# A minibinder at the strand and helix of a Roadblock/LAMTOR2 domain

The starting design is a 67-residue minibinder that lies along a strand and a neighbouring helix of its target, a Roadblock/LAMTOR2 domain-containing protein from Thermoproteaceae. All structures and outcomes here are computed predictions, with nothing measured in the laboratory.

Target sequence: MVIYVSPHKKENKTSAATDLKRIIVTEIINEAIHGVTILDDRGVPIIHHLPNTLTAKTLRQVSNLIEIINIIKQNQDESLGEFNYVTVKYANYKVGIFELPNKKGWLIVFVNPLWHIENLLPKIRQFAHRVTQAIT

Starting design: SLERIARRLREEYRDVRLGRDYVSVRIGRSSILVFRDSEGWANIEADVDPEDEDRILEAMREIARAN

Predicted complex (target, then binder):
Amino acid sequence: MVIYVSPHKKENKTSAATDLKRIIVTEIINEAIHGVTILDDRGVPIIHHLPNTLTAKTLRQVSNLIEIINIIKQNQDESLGEFNYVTVKYANYKVGIFELPNKKGWLIVFVNPLWHIENLLPKIRQFAHRVTQAIT
Amino acid sequence: SLERIARRLREEYRDVRLGRDYVSVRIGRSSILVFRDSEGWANIEADVDPEDEDRILEAMREIARAN
């Protein structure tokens, strides 16, 4: 590992997105998890990492899910308890929507439909903690 | 609450079921399940047929608003 001391390098303090890109590629993308989208606590996209094979329809579906997350944050009802996750199964992929620790934002994962998201929860939650550290 | 969610969904959909820890709705060939798991956490699961995609998204928005 080469240590970069210049603000001109990718390690400079102005690019949380650069840190997130590295963490995404090295820690979460695998045979089961093909992509992620990370939103901040206002629901604004920080970064998308989607496979090249995703269609414009898929990107529109991501946008629709982001809208739903924004509605959830605006209208949370404490009587249901703490929100855990949302899973949506489409024909060609599954989507999981998770709140980041300390309500710092949202994590959307795109999963091979042959995989059960429940079996991926430990890895997803570990990654969510790493993302939260990077954006805090 | 689950009860508020079920009431809202029943205004538009016939196949809405309300249980102690869940609400489910079937829309065409698709479905949405809202449930509280054994640890008390709220979860939403949907199974989406391409023909029902817009209706499922709207129903999810309605659930989110009623939540």

The binder's fourth strand pairs with the target: Ala42, Ile44, Ala46 and Val48 form backbone hydrogen bonds along the stretch from target Glu82 to Lys89. The binder's second helix rests against the target helix, with salt bridges from Glu53 to target Lys57 and from Arg61 to target Glu67. Both ends of the binder lie near target Leu80.

Each trial makes one or more swaps in the incumbent, the best design so far, and is ranked against it. Swaps always name binder residues.

## The paired strand and the second helix

Trial 1. What does p.Ala42Ser do in the fourth strand?

Prediction: It ranks far worse, and the starting design stays. Ala42 rests against target Leu80 while its backbone bonds to target Glu82 and Asn84. With serine, the binder cannot be placed reliably, so there are no new contacts to read. A plausible inference is that a polar hydroxyl is poorly suited to a site beside leucine.

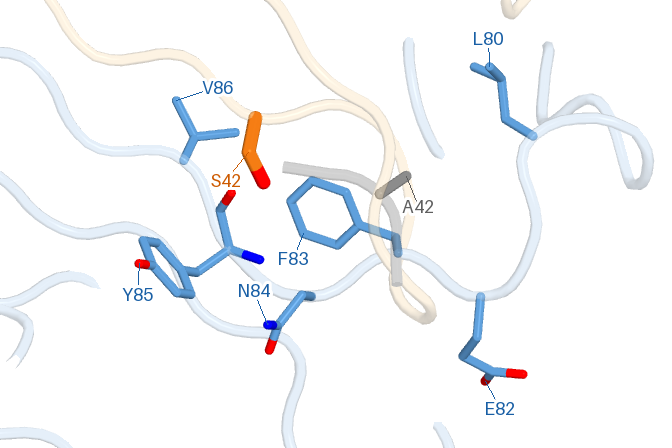
The p.Ala42Ser swap overlaid on the earlier pose, with the old side chain gray, the new one orange and target residues, including Leu80, Glu82 and Asn84, blue. These views use one predicted model apiece and draw its polar contacts as dashes; some don't hold up in repeat predictions, and the text doesn't count them.

Trial 2. How does p.Glu53Ala fare in the second helix?

Prediction: The variant ranks worse and is set aside. Glu53 forms a salt bridge with target Lys57 and both touches and hydrogen-bonds to target Gln61. Alanine keeps no lasting contact, which suggests that the acid's charge and reach are useful here.

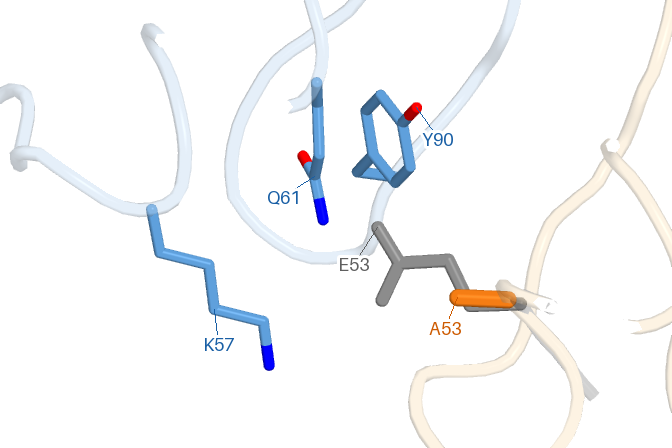
The p.Glu53Ala swap beside target Lys57, Gln61 and Tyr90.

Trial 3. What follows from p.Met60Ile/p.Arg61Gln, further along that helix?

Prediction: The pair ranks far worse and is dropped. Met60 and Arg61 both lean on target Ile68, and Arg61 pairs with target Glu67. The variant's position is uncertain. Glutamine cannot form the salt bridge, and branched isoleucine is less adaptable than methionine, so either swap could be responsible.

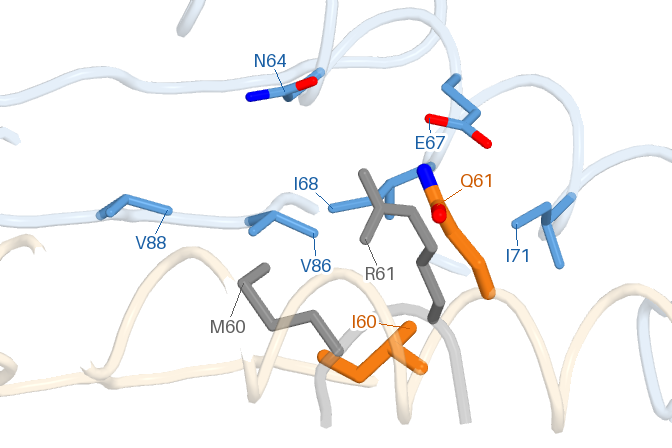
The p.Met60Ile/p.Arg61Gln swaps overlaid on the earlier pose, near target Glu67, Ile68 and Ile71.

Trial 4. Where does p.Arg29Asn/p.Asn43Gln rank?

Prediction: Far worse, leaving the incumbent in place. Arg29, in a loop, has no regular target partner, whereas Asn43, in the fourth strand, hydrogen-bonds to target Asn84. No dependable complex emerges. The longer glutamine may misplace that amide, though an effect of the loop swap cannot be excluded.

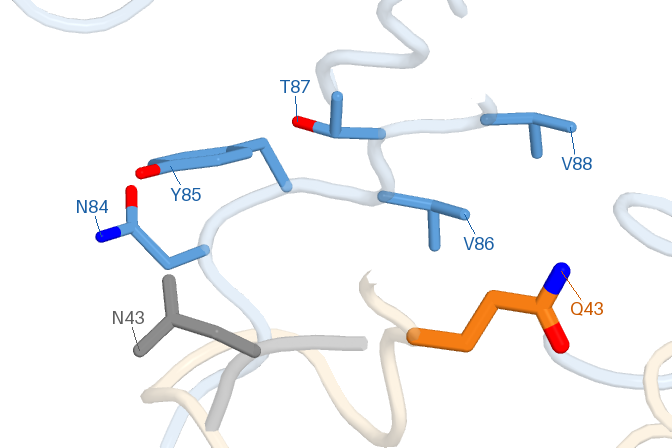
The p.Asn43Gln swap overlaid on the earlier pose, along target Asn84 to Val88.

Trial 5. What happens with p.Ile44Thr/p.Leu57Asp, across strand and helix?

Prediction: This design ranks far worse and is discarded. Ile44 sits against target Val86, and Leu57 against target Asn64. Both replacements are more polar, and the binder no longer finds a convincing position. Lost nonpolar packing is a likely cause, but the swaps cannot be judged separately.

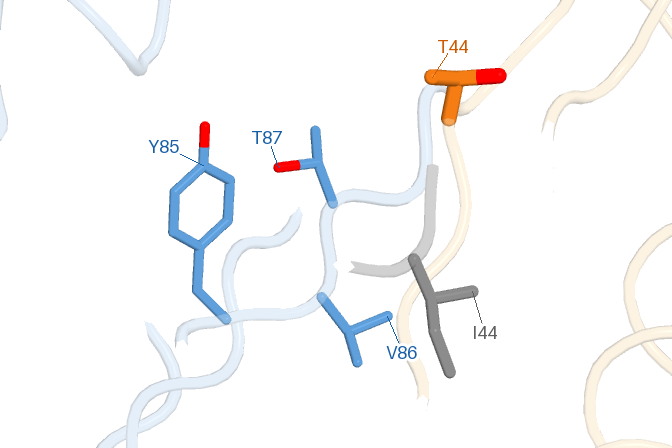
The p.Ile44Thr swap overlaid on the earlier pose, beside target Tyr85, Val86 and Thr87.

## Around target Ser79 and Leu80

Trial 6. How does p.Arg36Phe/p.Ala42Gln compare?

Prediction: It ranks far worse, so neither swap stays. Arg36, in the third strand, only grazes target Ser79 and Leu80, while Ala42 nestles against that leucine. The variant has no trustworthy placement. Together with the serine trial, this suggests that position 42 suits a small nonpolar residue, although Phe36 may contribute.

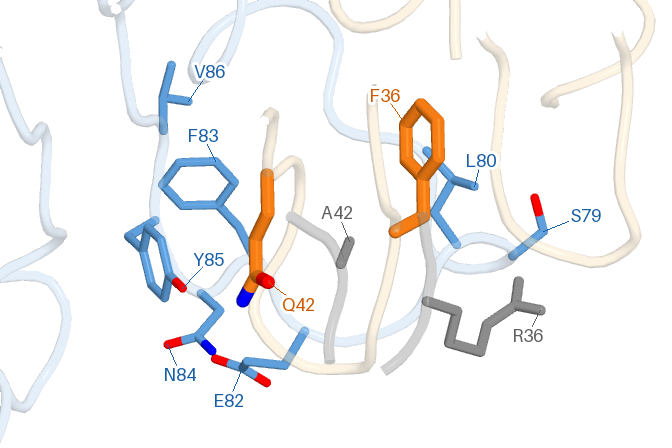
The p.Arg36Phe/p.Ala42Gln swaps overlaid on the earlier pose, near target Ser79, Leu80, Glu82 and Asn84.

Trial 7. What does p.Ser1Tyr do at the start of the chain?

Prediction: The result ranks far worse, and Ser1 remains. Its contact is a backbone hydrogen bond to target Ser79, which tyrosine could in principle also make. The contacts therefore do not explain why the modelled complex becomes unreliable; the ring may simply be too bulky.

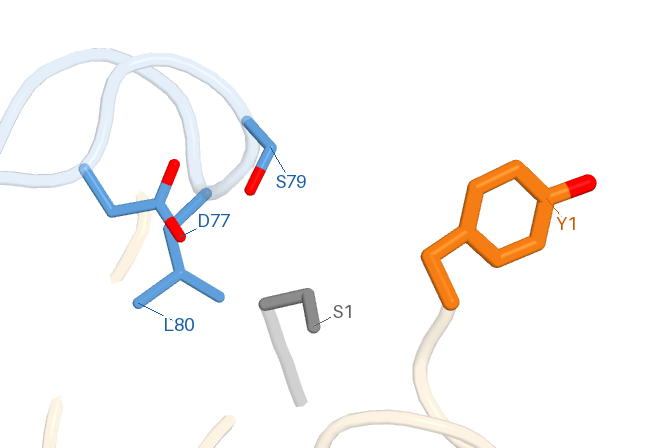
The p.Ser1Tyr swap overlaid on the earlier pose, beside target Asp77, Ser79 and Leu80.

Trial 8. What comes of p.Leu2Val/p.Arg65Tyr, with a swap in each helix?

Prediction: Together they rank far worse and are left behind. Leu2 touches target Leu80, and Arg65 brushes target Ile71 and Asn75. Where the variant sits is unclear. Valine is shorter and less favorable in helices than leucine, while tyrosine replaces a flexible charge with a rigid ring; either might matter.

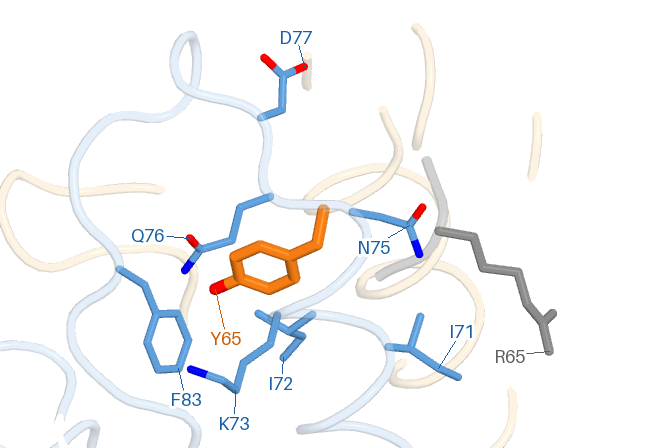
The p.Arg65Tyr swap overlaid on the earlier pose, near target Ile71, Ile72 and Asn75.

## The helix face and the strand's flanks

Trial 9. How does the design respond to p.Phe35Tyr/p.Leu57Tyr?

Prediction: It ranks better and becomes the incumbent, carrying both swaps forward. In the second helix, Tyr57 keeps leucine's contact with target Asn64 and also reaches target Tyr90, packing and hydrogen-bonding there. In the third strand, Tyr35 just skims target Tyr85, where Phe35 had no lasting contact. The contacts point toward Tyr57, which links the target's helix and strand, but neither swap is tested alone.

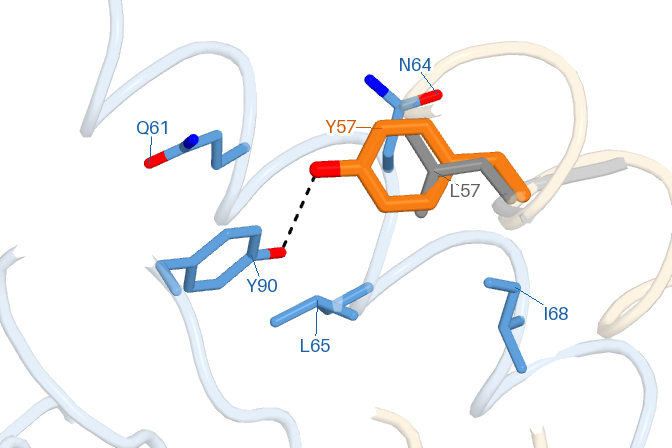
The p.Leu57Tyr swap among target Asn64, Leu65, Ile68 and Tyr90.

Trial 10. What is the effect of p.Trp41Arg in the fourth strand?

Prediction: Arginine ranks better and joins the incumbent. Trp41 was lying against target Phe83 and Asn84; Arg41 lies against Glu82 and Asn84. A positive side chain plausibly suits the acidic Glu82, despite the nearby like charge of target Arg125. Elsewhere, binder Arg4 regains the salt bridge to target Asp77 that it had at the start, and Tyr57 adds contact with target Leu65, so the benefit may be partly indirect.

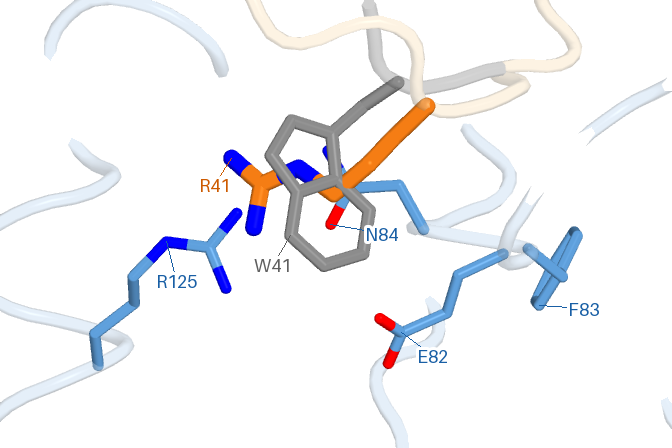
The p.Trp41Arg swap with target Glu82, Phe83, Asn84 and Arg125.

Trial 11. Where does p.Glu39Asp/p.Tyr57Phe leave the design?

Prediction: It ranks far worse, and the incumbent holds. Loop position 39 has no persistent target contact with either acid. Phe57 still touches target Asn64 and Leu65 and adds Gln61, but loses Ile68 and the hydrogen bond to Tyr90. The missing hydroxyl is a reasonable suspect, though Asp39 could also affect the binder's own loop.

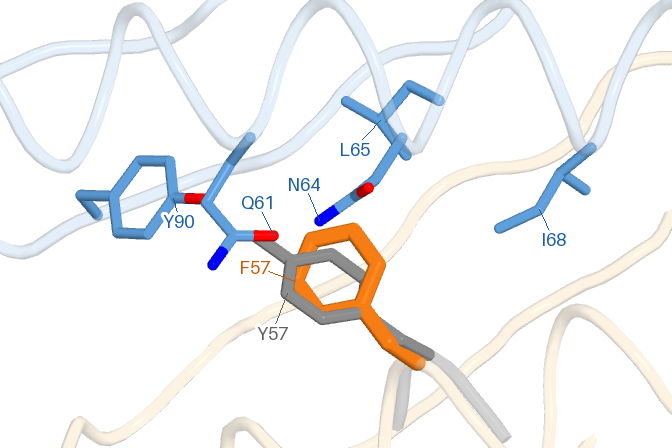
The p.Tyr57Phe swap among target Gln61, Asn64, Leu65, Ile68 and Tyr90.

Trial 12. What do the charge changes in p.Asn43Asp/p.Glu53Arg bring?

Prediction: The variant ranks far worse and is not kept. Asp43 preserves asparagine's contacts with target Asn84 and Tyr85. Arg53 still touches target Gln61, as Tyr57 now does, but loses the hydrogen bond there and puts a positive charge beside target Lys57. Turning attraction into repulsion probably hurts, although the new charge at 43 may share the blame.

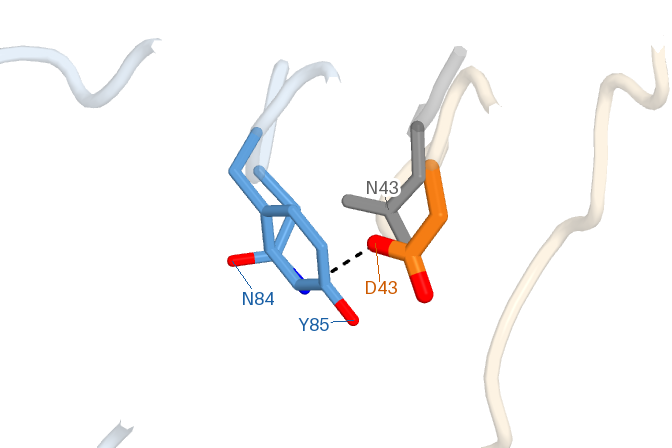
The p.Asn43Asp swap beside target Asn84 and Tyr85.

## The strand's middle and the interface rim

Trial 13. How does p.Ala46Gln fare in the paired strand?

Prediction: It ranks about the same, so the incumbent keeps alanine. Gln46 retains the backbone bonds to target Thr87 and Lys89 and the packing against Val88. Binder Glu53 stops packing against target Gln61, and Tyr57 loses both its contact with target Leu65 and its hydrogen bond to Tyr90. That bond therefore seems dispensable in at least this setting.

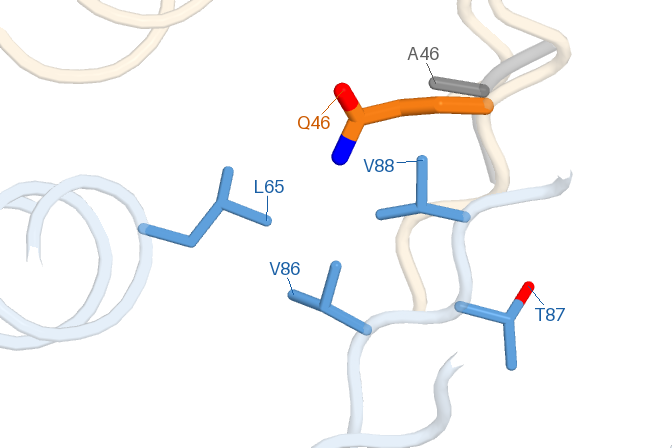
The p.Ala46Gln swap with target Leu65, Val86, Thr87 and Val88.

Trial 14. What does p.Asn67Leu do at the binder's tail?

Prediction: Leucine ranks far worse, and Asn67 stays. Both residues touch target Leu80; leucine also reaches target Ile72, and binder Arg65 settles against target Ile71. These contacts do not explain the outcome, but they show that added packing need not improve a design.

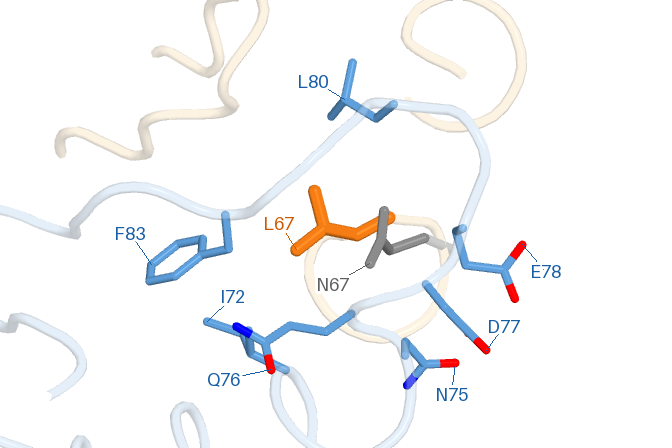
The p.Asn67Leu swap near target Ile72, Asn75 and Leu80.

Trial 15. How does p.Glu53Ala behave in the present incumbent?

Prediction: Here it ranks far worse, and glutamate is retained. Alanine again gives up target Lys57 and Gln61, and binder Arg4 loses its salt bridge to target Asp77. New contacts join binder Val34 to target Leu80, Tyr57 to target Gln61, and the backbone of Ala64 to target Asn75, but apparently do not compensate.

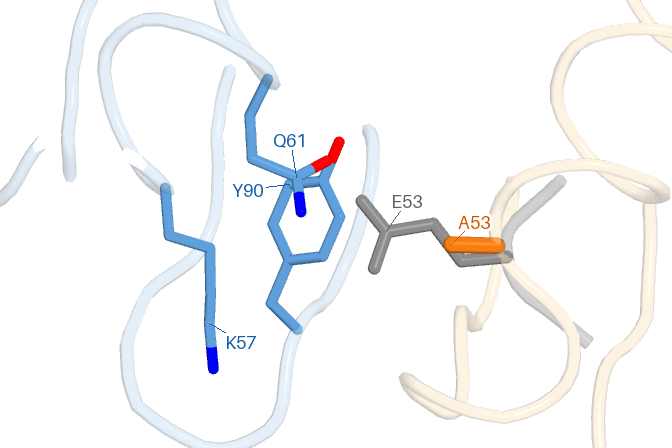
The p.Glu53Ala swap with target Lys57, Gln61 and Tyr90.

Trial 16. What happens with p.Arg41Ser in the fourth strand?

Prediction: The design ranks worse, so Arg41 stays. Serine keeps contact with target Asn84 but no longer reaches Glu82. It also removes the like charge near target Arg125, suggesting that arginine's contact with Glu82 outweighs that repulsion.

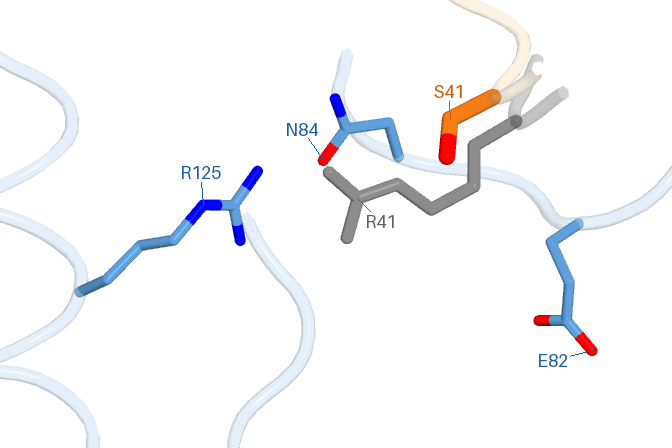
The p.Arg41Ser swap beside target Glu82, Asn84 and Arg125.

## The whole interface

The best design is the incumbent from trial 10, carrying p.Phe35Tyr/p.Trp41Arg/p.Leu57Tyr. It ranks far better than the start, and its interface is predicted with confidence.

Final design: SLERIARRLREEYRDVRLGRDYVSVRIGRSSILVYRDSEGRANIEADVDPEDEDRIYEAMREIARAN

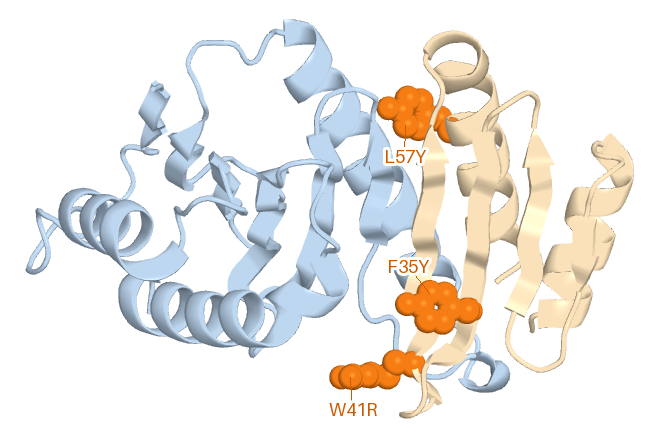
The final complex, with the target pale blue, the binder pale orange and the side chains that differ from the start as orange spheres.

The predictions favor a binder that pairs a strand with target Glu82 to Lys89 and lays a helix alongside. On the strand, they favor small, nonpolar Ala42, with Ile44 and Val48 covering target Val86, Val88 and Tyr90. Position 41 does best with a long, positive side chain reaching target Glu82. Asn43 supplies a hydrogen bond to target Asn84, and position 46 accepts alanine or glutamine.

On the helix, the clearest preference is for an acid at 53, facing target Lys57 and Gln61. Tyrosine at 57 is favored together with Tyr35, though neither has been isolated. Met60 and Ala64 cover the target's nonpolar helix face, while Arg61 pairs with target Glu67.

The predictions argue against removing or reversing the charge at 53, placing polar residues at 42, or shortening Arg41 to serine. They also counsel caution at the binder's ends, near target Ser79 and Leu80, where tyrosine at 1 and leucine at 67 each rank far worse.